Client: The target is a DUF192 domain-containing protein from Pseudoalteromonas: MTCSVFNHQLKTTAGHTVCNLFIANTWWLRLRGLLGRTLSENDGLLITPCNSVHMLGMRYAIDVIYLNKQNTIIKIVKNLRPWQFSACGKACKVIELSIKNGNTKTLKVGDNLIIE

The starting antibody Fv, numbered sequentially along each chain, is: VH: QVQLVQSGAEVKKPGSSVKVSCKASGGSINDYISSWVRQAPGQGLEWMGWIIAVLGLTNYAQKFQGRVIITADESSNTAYMELNSLKSEDTAVYYCAKEKIIVTPSAVALFGEPKIIWGQGTMVTVSS VL: DIVLTQTPLSLPVSLGDQASISCRSSQSFVNDDELNRLHWYLQKPGQSPKLLIYKASDRFSGVPDRFSGSGSGTDFTLKISRVEAEDLGVYFCSQPDSNLRITFGAGTKLELK

This is the structural model for those sequences.
Amino acid sequence: MTCSVFNHQLKTTAGHTVCNLFIANTWWLRLRGLLGRTLSENDGLLITPCNSVHMLGMRYAIDVIYLNKQNTIIKIVKNLRPWQFSACGKACKVIELSIKNGNTKTLKVGDNLIIE
Amino acid sequence: QVQLVQSGAEVKKPGSSVKVSCKASGGSINDYISSWVRQAPGQGLEWMGWIIAVLGLTNYAQKFQGRVIITADESSNTAYMELNSLKSEDTAVYYCAKEKIIVTPSAVALFGEPKIIWGQGTMVTVSS
Amino acid sequence: DIVLTQTPLSLPVSLGDQASISCRSSQSFVNDDELNRLHWYLQKPGQSPKLLIYKASDRFSGVPDRFSGSGSGTDFTLKISRVEAEDLGVYFCSQPDSNLRITFGAGTKLELK
């Protein structure tokens, strides 16, 4: 069984890849039992429409990027740990990333991202 | 649209148990956080607990810890609330309420505009 | 757990009056993510609660514009600009904590004088 459903890409406007991206509103998550697995270093989840994240019963920390409708970064939360939560009331999209993803170090509030 | 239908009214004696069902149609219980909320006659709303069936997780209000059991059966698309050691103070209307969520491998995410559905309520009367 | 204190508990009105209901949360959201999942419900006799306002100030779909919500931090207000007969009932605020445990206010009964 393959987990190659991360078939979109999240990129900067300069064309640099941030992560392989899965849009997390499909039925495959329930069918594959993926809820117990960690997010690999180069993969990310896009959740939309969404403005909050709750780490209920999760076993590992993540990084979270909040986007508006124009895919502008409006909040970045690093190292969100199990049993914590985060929210951004003006967000309509949330990106979940591995804390090990090194491509996020240059991202800042106000940057625009591209979803391909 | 998703609809919730609860089991019928019950009359119980003190010390017994009740199990209320909440059947969903038009959507899967795996897409929801399911809460149970009760309301004693003439009183306010009291949250009892929730279940996230797809994760196998429950969370109970401290007042009900040890007396309440919330379960779900995916094959029948039905959530259940069982309340044990009933007292007259447990006389209330019991509601199921569901909010649609997105469950990912790393988190539970909430919609910006909440998608909340309430059942019709189940009257449970505890009297001797 | 969050405690929500509603005032008043009973609000007698005449039709056409303006009404104002307060909800105070024991938990502050001053650090900024501007999100508050404080909700307002109306429960009419014999019915399940119905959502009116979410995120403190956003009207739910189909709710008349005479209803408005405001507030931030710990202090929240529901206003009805001109009370109609269909607005009578019990109003509840609700708020989840970080583990999605829900608290309800005690309710405010909006009733005719």

Consultant: All structures and binding outcomes here are computed estimates, and none has been measured.

Client: The first step is VH S106L/A107T, in CDR-H3. Ser106 packs on the target's Tyr60 and Ile62 and hydrogen-bonds to Glu96, while Ala107 grazes the region around Val53.

Consultant: The pair is predicted to be harmful. No reliable bound structure emerges, so contacts cannot explain why. The starting sequence remains the working design.

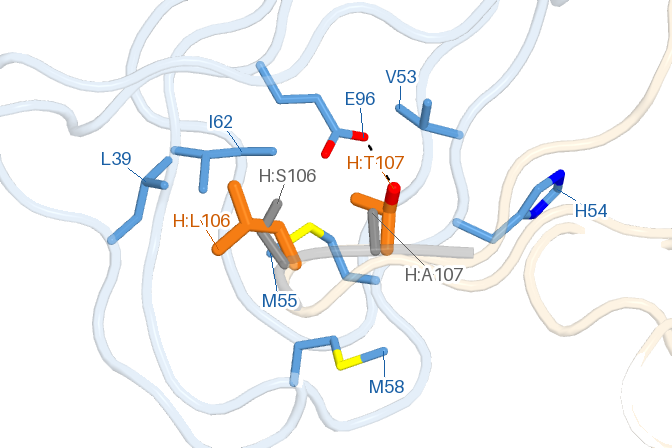
VH S106L/A107T near target Val53, Ile62 and Glu96, with old side chains gray, new ones orange and target residues blue. These views use one predicted model apiece and draw its polar contacts as dashes; a bond that most other predictions lack is treated as absent in the text.

Client: What about VH G112A? Gly112 only brushes the target's Pro49 and Asn51.

Consultant: That is predicted to be helpful, and it enters the working design. Ala112 packs on Asn51 and makes a backbone hydrogen bond with Pro49. Alanine probably steadies the loop while adding a little contact surface.

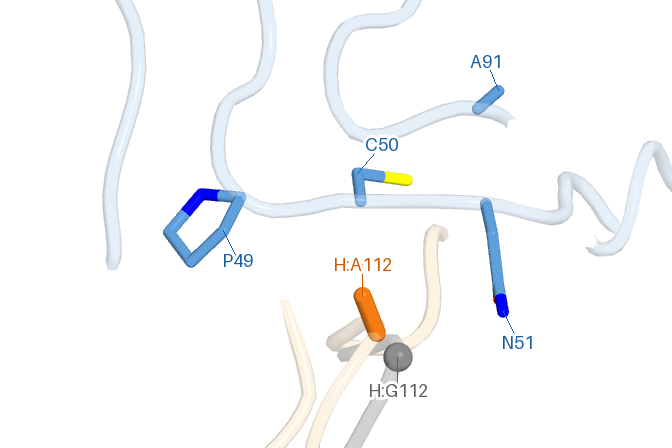
VH G112A beside target Pro49, Cys50 and Asn51.

Client: Next is VH L55F with VL N99T. Both old residues lightly touch target Leu56, and Leu55 also grazes Met58.

Consultant: Together they are predicted to be harmful, so neither stays. Phe55 packs on Met58, but Thr99 makes little contact, and VL Asp32 loses a backbone hydrogen bond to target Lys75. The responsible substitution is unclear.

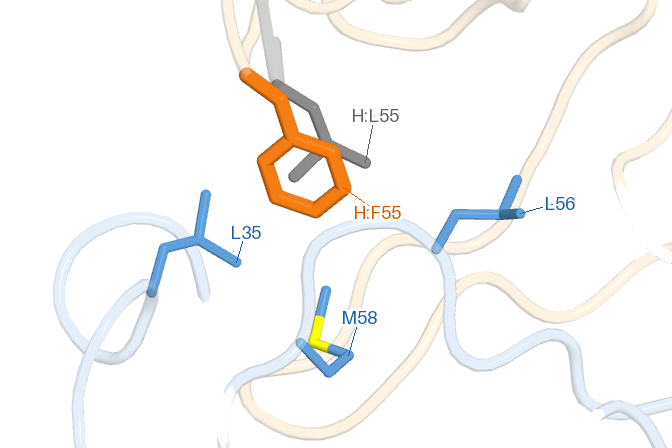
VH L55F near target Leu56 and Met58.

Client: And VH A107Y/V108Y with VL S98Q? On the target, Ala107 packs on Val53, Val108 on Leu56 and Ser98 on Phe85. The latter two also make backbone hydrogen bonds with His54.

Consultant: This step is predicted to be very harmful and is dropped. The complex cannot be modelled with confidence, though crowding from the larger side chains is plausible.

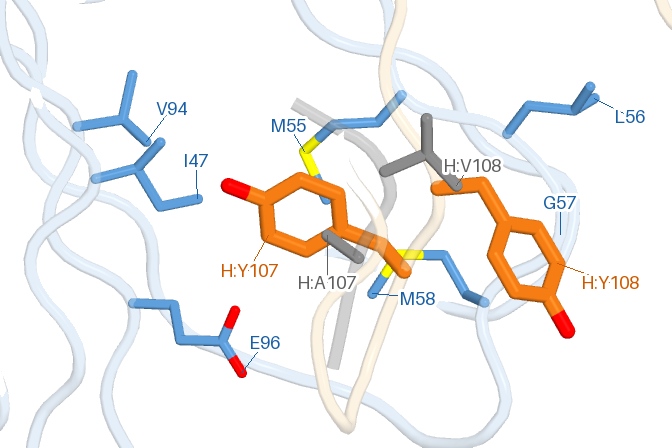
VH A107Y/V108Y near target Met55, Leu56 and Met58.

Client: In VH D31V/L57A, Asp31 has no lasting target contact, and Leu57 rests on the target's Leu56 and Trp83.

Consultant: The combination is predicted to be harmful, leaving the working design unchanged. Val31 reaches target Trp28, but Ala57 loses touch. The lost hydrophobic packing may outweigh the gain.

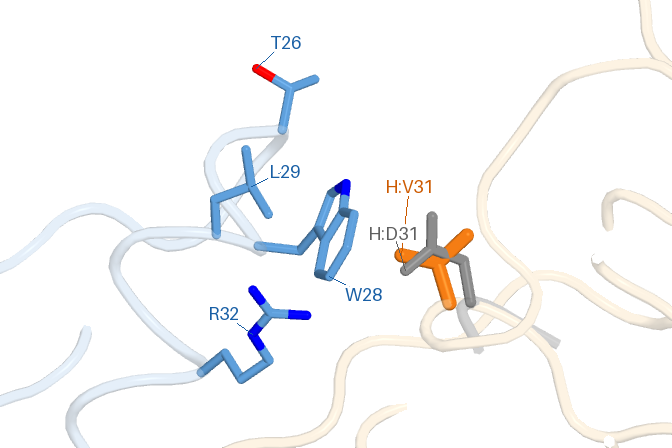
VH D31V near target Trp28 and Arg32.

Client: How does VH S106G with VL S98P fare? Ser106 still contacts target Tyr60, Ile62 and Glu96, and Ser98 contacts His54 and Phe85.

Consultant: It is predicted to be helpful, and both substitutions carry forward. Gly106 hydrogen-bonds through its backbone to Tyr60 and Glu96, while Pro98 keeps the serine's contacts. Elsewhere, VH Val54 and Glu74 engage target Arg30. Glycine may let CDR-H3 settle closer and proline may stiffen CDR-L3, but their contributions cannot be separated.

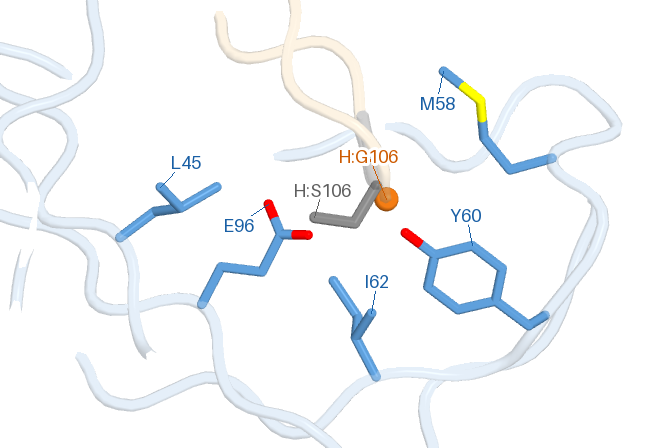
VH S106G near target Tyr60, Ile62 and Glu96.

Client: Then comes VH V108W/L110Q. Val108 pairs backbone to backbone with target His54 and packs on Leu56. Leu110 packs on His54 and pairs with Asn51 and Ser52.

Consultant: These are predicted to be harmful and are set aside. Trp108 keeps the His54 pairing and Gln110 hydrogen-bonds to His54, but the pairing with Asn51 and Ser52 disappears, as do the contacts with target Arg30. The loop probably sits less well along the target's strand.

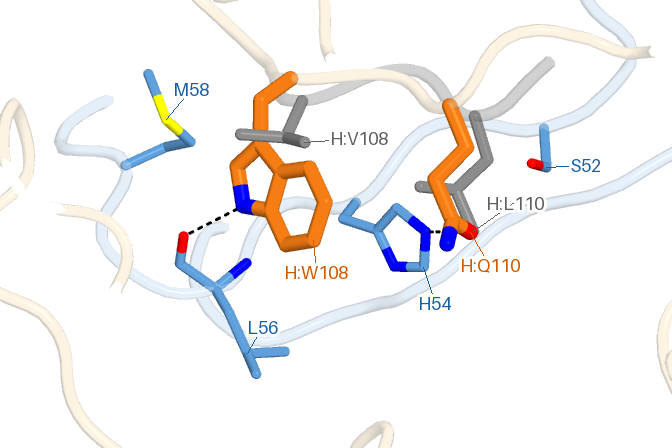
VH V108W/L110Q near target Ser52, His54 and Leu56.

Client: What of VH A109F with VL L35F/K55D? Ala109 packs on target Ile47 and Cys50, Leu35 packs on Asn51 and Ala87, and Lys55 skims Asn51 and Gly89.

Consultant: The set is predicted to be helpful and joins the working design. Phe109 keeps the alanine's contacts and extends to Val53, Val94 and Glu96. Phe35 packs on Ala87, and Asp55 hardly touches the target. Filling a largely hydrophobic pocket with Phe109 is an appealing explanation, although this step does not isolate it.

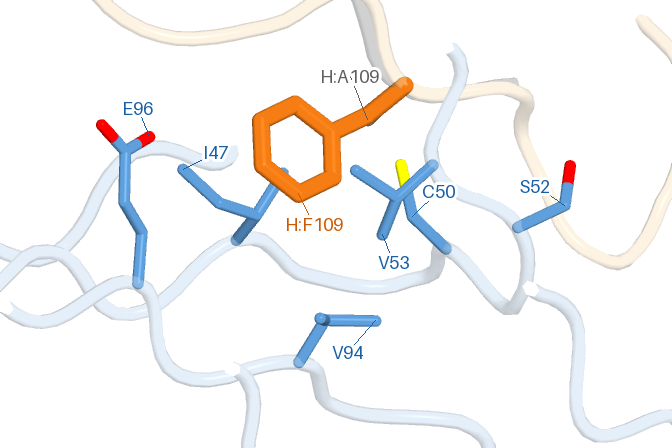
VH A109F among target Ile47, Cys50, Val53, Val94 and Glu96.

Client: Now VH I102H/G106Y with VL R37L. Ile102 packs on target Asn25, Ile47 and Cys50, the Gly106 backbone bonds to Glu96, and Arg37 hydrogen-bonds to Asn51.

Consultant: That is predicted to be harmful, so it is discarded. His102 still meets Ile47 and Tyr106 packs broadly, reaching Thr38 and Leu39, but Leu37 loses contact. Backbone hydrogen bonds from VH Pro105 to target Tyr60 and VH Ala112 to Pro49 also vanish. The extra packing apparently cannot offset these losses.

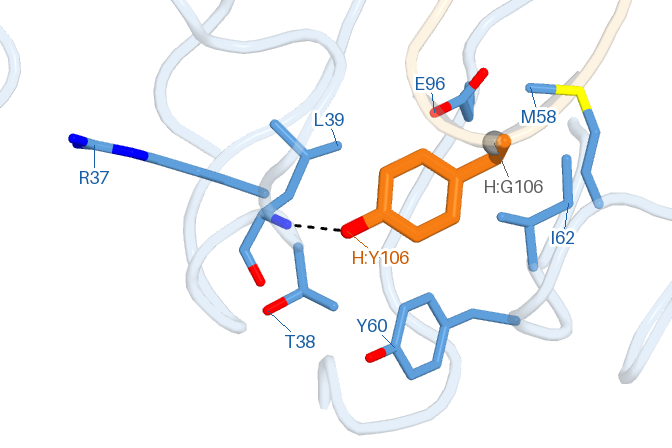
VH G106Y near target Thr38, Leu39, Tyr60 and Glu96.

Client: What does VH V108N do alone? The valine still pairs with target His54 and packs on Leu56.

Consultant: It is predicted to be severely harmful, and valine stays. Asn108 gives up those contacts and packs on Met58, while VH Leu110 loses its backbone pairing with target Ser52. Valine is hydrophobic and favors an extended backbone, so it likely holds this stretch against the strand better than asparagine.

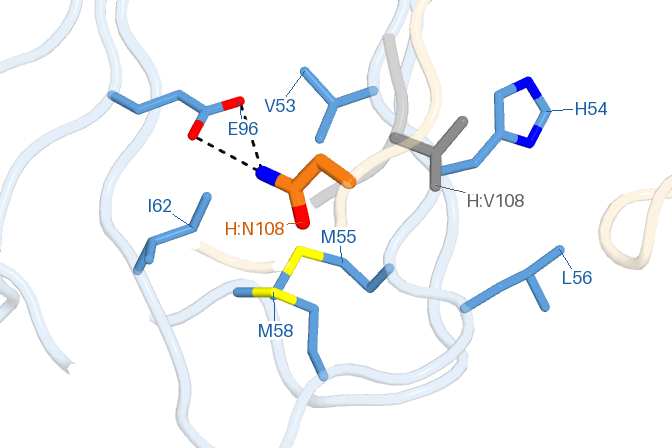
VH V108N near target His54, Leu56 and Met58.

Client: And VH I102L, where isoleucine touches target Asn25, Ile47 and Cys50?

Consultant: The swap is predicted to be harmless but brings no gain, so Ile102 remains. Leucine keeps Asn25 and Ile47 and trades Cys50 for Ala24. Either aliphatic shape seems to fit.

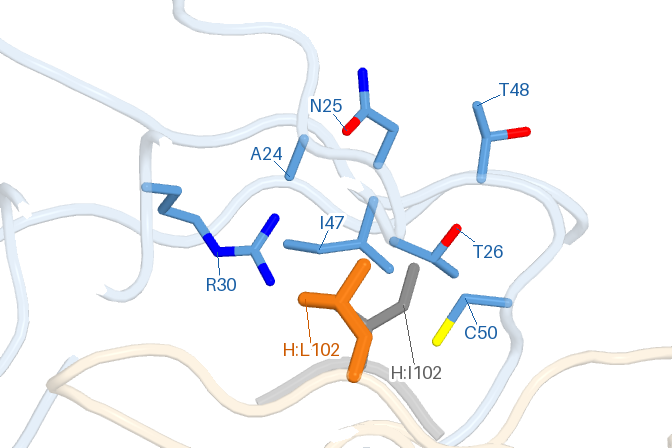
VH I102L near target Ala24, Asn25, Ile47 and Cys50.

Client: With VH G106K, the old residue is the glycine whose backbone bonds to target Glu96.

Consultant: This is predicted to be neutral, and the working design keeps glycine. Lys106 packs on Tyr60 and Ile62, perhaps offsetting the lost backbone bonds to Glu96 and from VH Pro105 to Tyr60. A long side chain can evidently fit here.

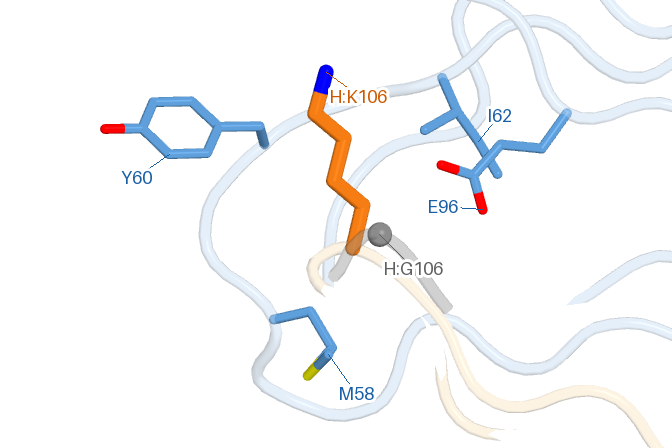
VH G106K near target Tyr60, Ile62 and Glu96.

Client: Next, VH N30S/A112P. Asn30 grazes target Trp28 and Arg32, while Ala112 bonds to the Pro49 backbone and packs on Asn51.

Consultant: The two are predicted to be helpful and are adopted. Ser30 hydrogen-bonds to target Arg30. Pro112, lacking a backbone NH, loses the hydrogen bond but packs on Pro49, Cys50 and Asn51. A stiffer loop, the new polar contact or both could account for the gain.

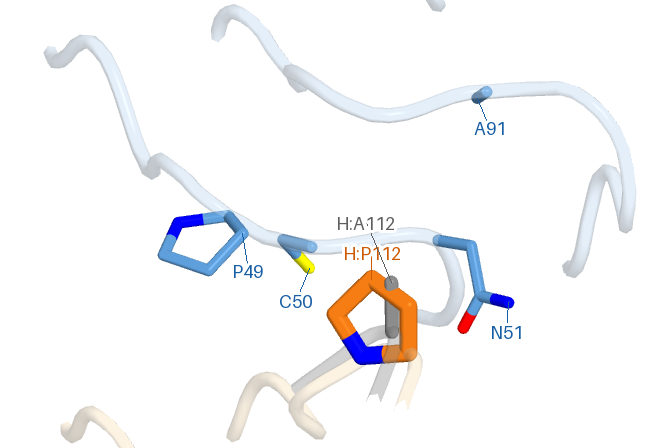
VH A112P beside target Pro49, Cys50 and Asn51.

Client: How about VL N31E? Asn31 makes only glancing contact with target Lys75 and Ala87.

Consultant: It is predicted to be harmless, with no benefit, and is not kept. Glu31 forms no steady contact, even with Lys75 nearby, which probably explains the small effect.

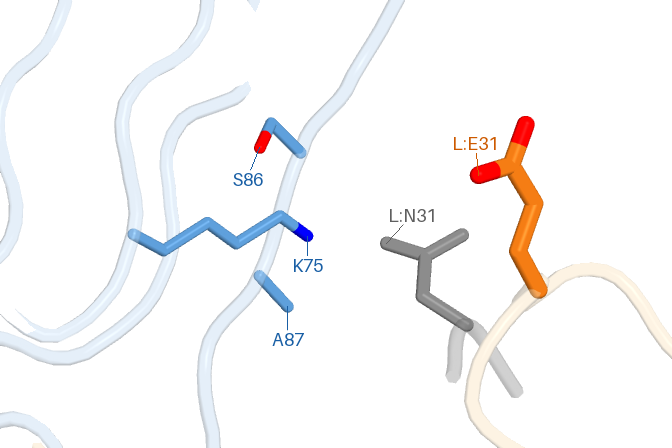
VL N31E near target Lys75 and Ala87.

Client: And VH F109Y? Phe109 lies against target Ile47, Cys50, Val53, Val94 and Glu96.

Consultant: Tyrosine is predicted to be harmful, so phenylalanine stays. Tyr109 retains the packing and adds a hydrogen bond to Glu96, yet VH Ser30 and Glu74 shift from target Arg30 to Arg32, and VH Val54 loses Arg30. Burying the hydroxyl may cost more than its bond returns, or may nudge the binder out of position.

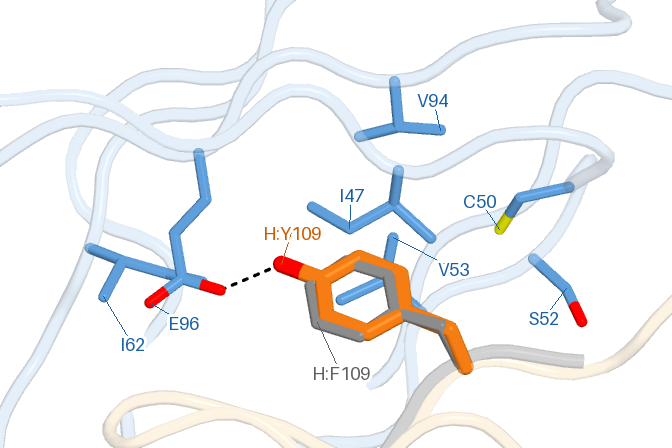
VH F109Y among target Ile47, Val53, Val94 and Glu96.

Client: Which design is best overall?

Consultant: The one carrying VH N30S/S106G/A109F/G112P and VL L35F/K55D/S98P. It has a confidently modelled interface and is predicted to bind far better than the start: VH: QVQLVQSGAEVKKPGSSVKVSCKASGGSISDYISSWVRQAPGQGLEWMGWIIAVLGLTNYAQKFQGRVIITADESSNTAYMELNSLKSEDTAVYYCAKEKIIVTPGAVFLFPEPKIIWGQGTMVTVSS VL: DIVLTQTPLSLPVSLGDQASISCRSSQSFVNDDEFNRLHWYLQKPGQSPKLLIYDASDRFSGVPDRFSGSGSGTDFTLKISRVEAEDLGVYFCSQPDPNLRITFGAGTKLELK

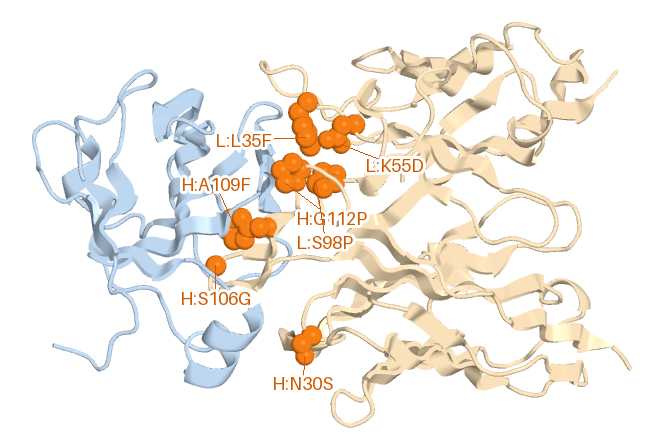
The final complex, with the target pale blue, the binder pale orange and side chains that differ from the start as orange spheres.

Client: So what does this target want from a binder?

Consultant: The predictions favor a CDR-H3 that pairs its backbone with target Ser52 and His54, using hydrophobic VH Val108 and Leu110. Between them, they favor phenylalanine at VH 109 in the pocket around target Ile47, Val53 and Val94. VH 102 suits isoleucine or leucine, VH 106 glycine or lysine, and VH 112 alanine or, in the best design, proline against target Pro49.

Around that core, the favored design has VH Ser30 and Glu74 meeting target Arg30, VH Leu57 on Leu56, VL Pro98 on Phe85, VL Phe35 on Ala87, and VL Asp33 salt-bridged to Lys75.

The predictions argue against asparagine at VH 108 and tyrosine at VH 109. Enlarging VH 107 or 108 also looks risky, though that evidence comes only from combined substitutions. Above all, they favor preserving the loop's backbone pairing with the strand over adding side-chain contacts at its expense.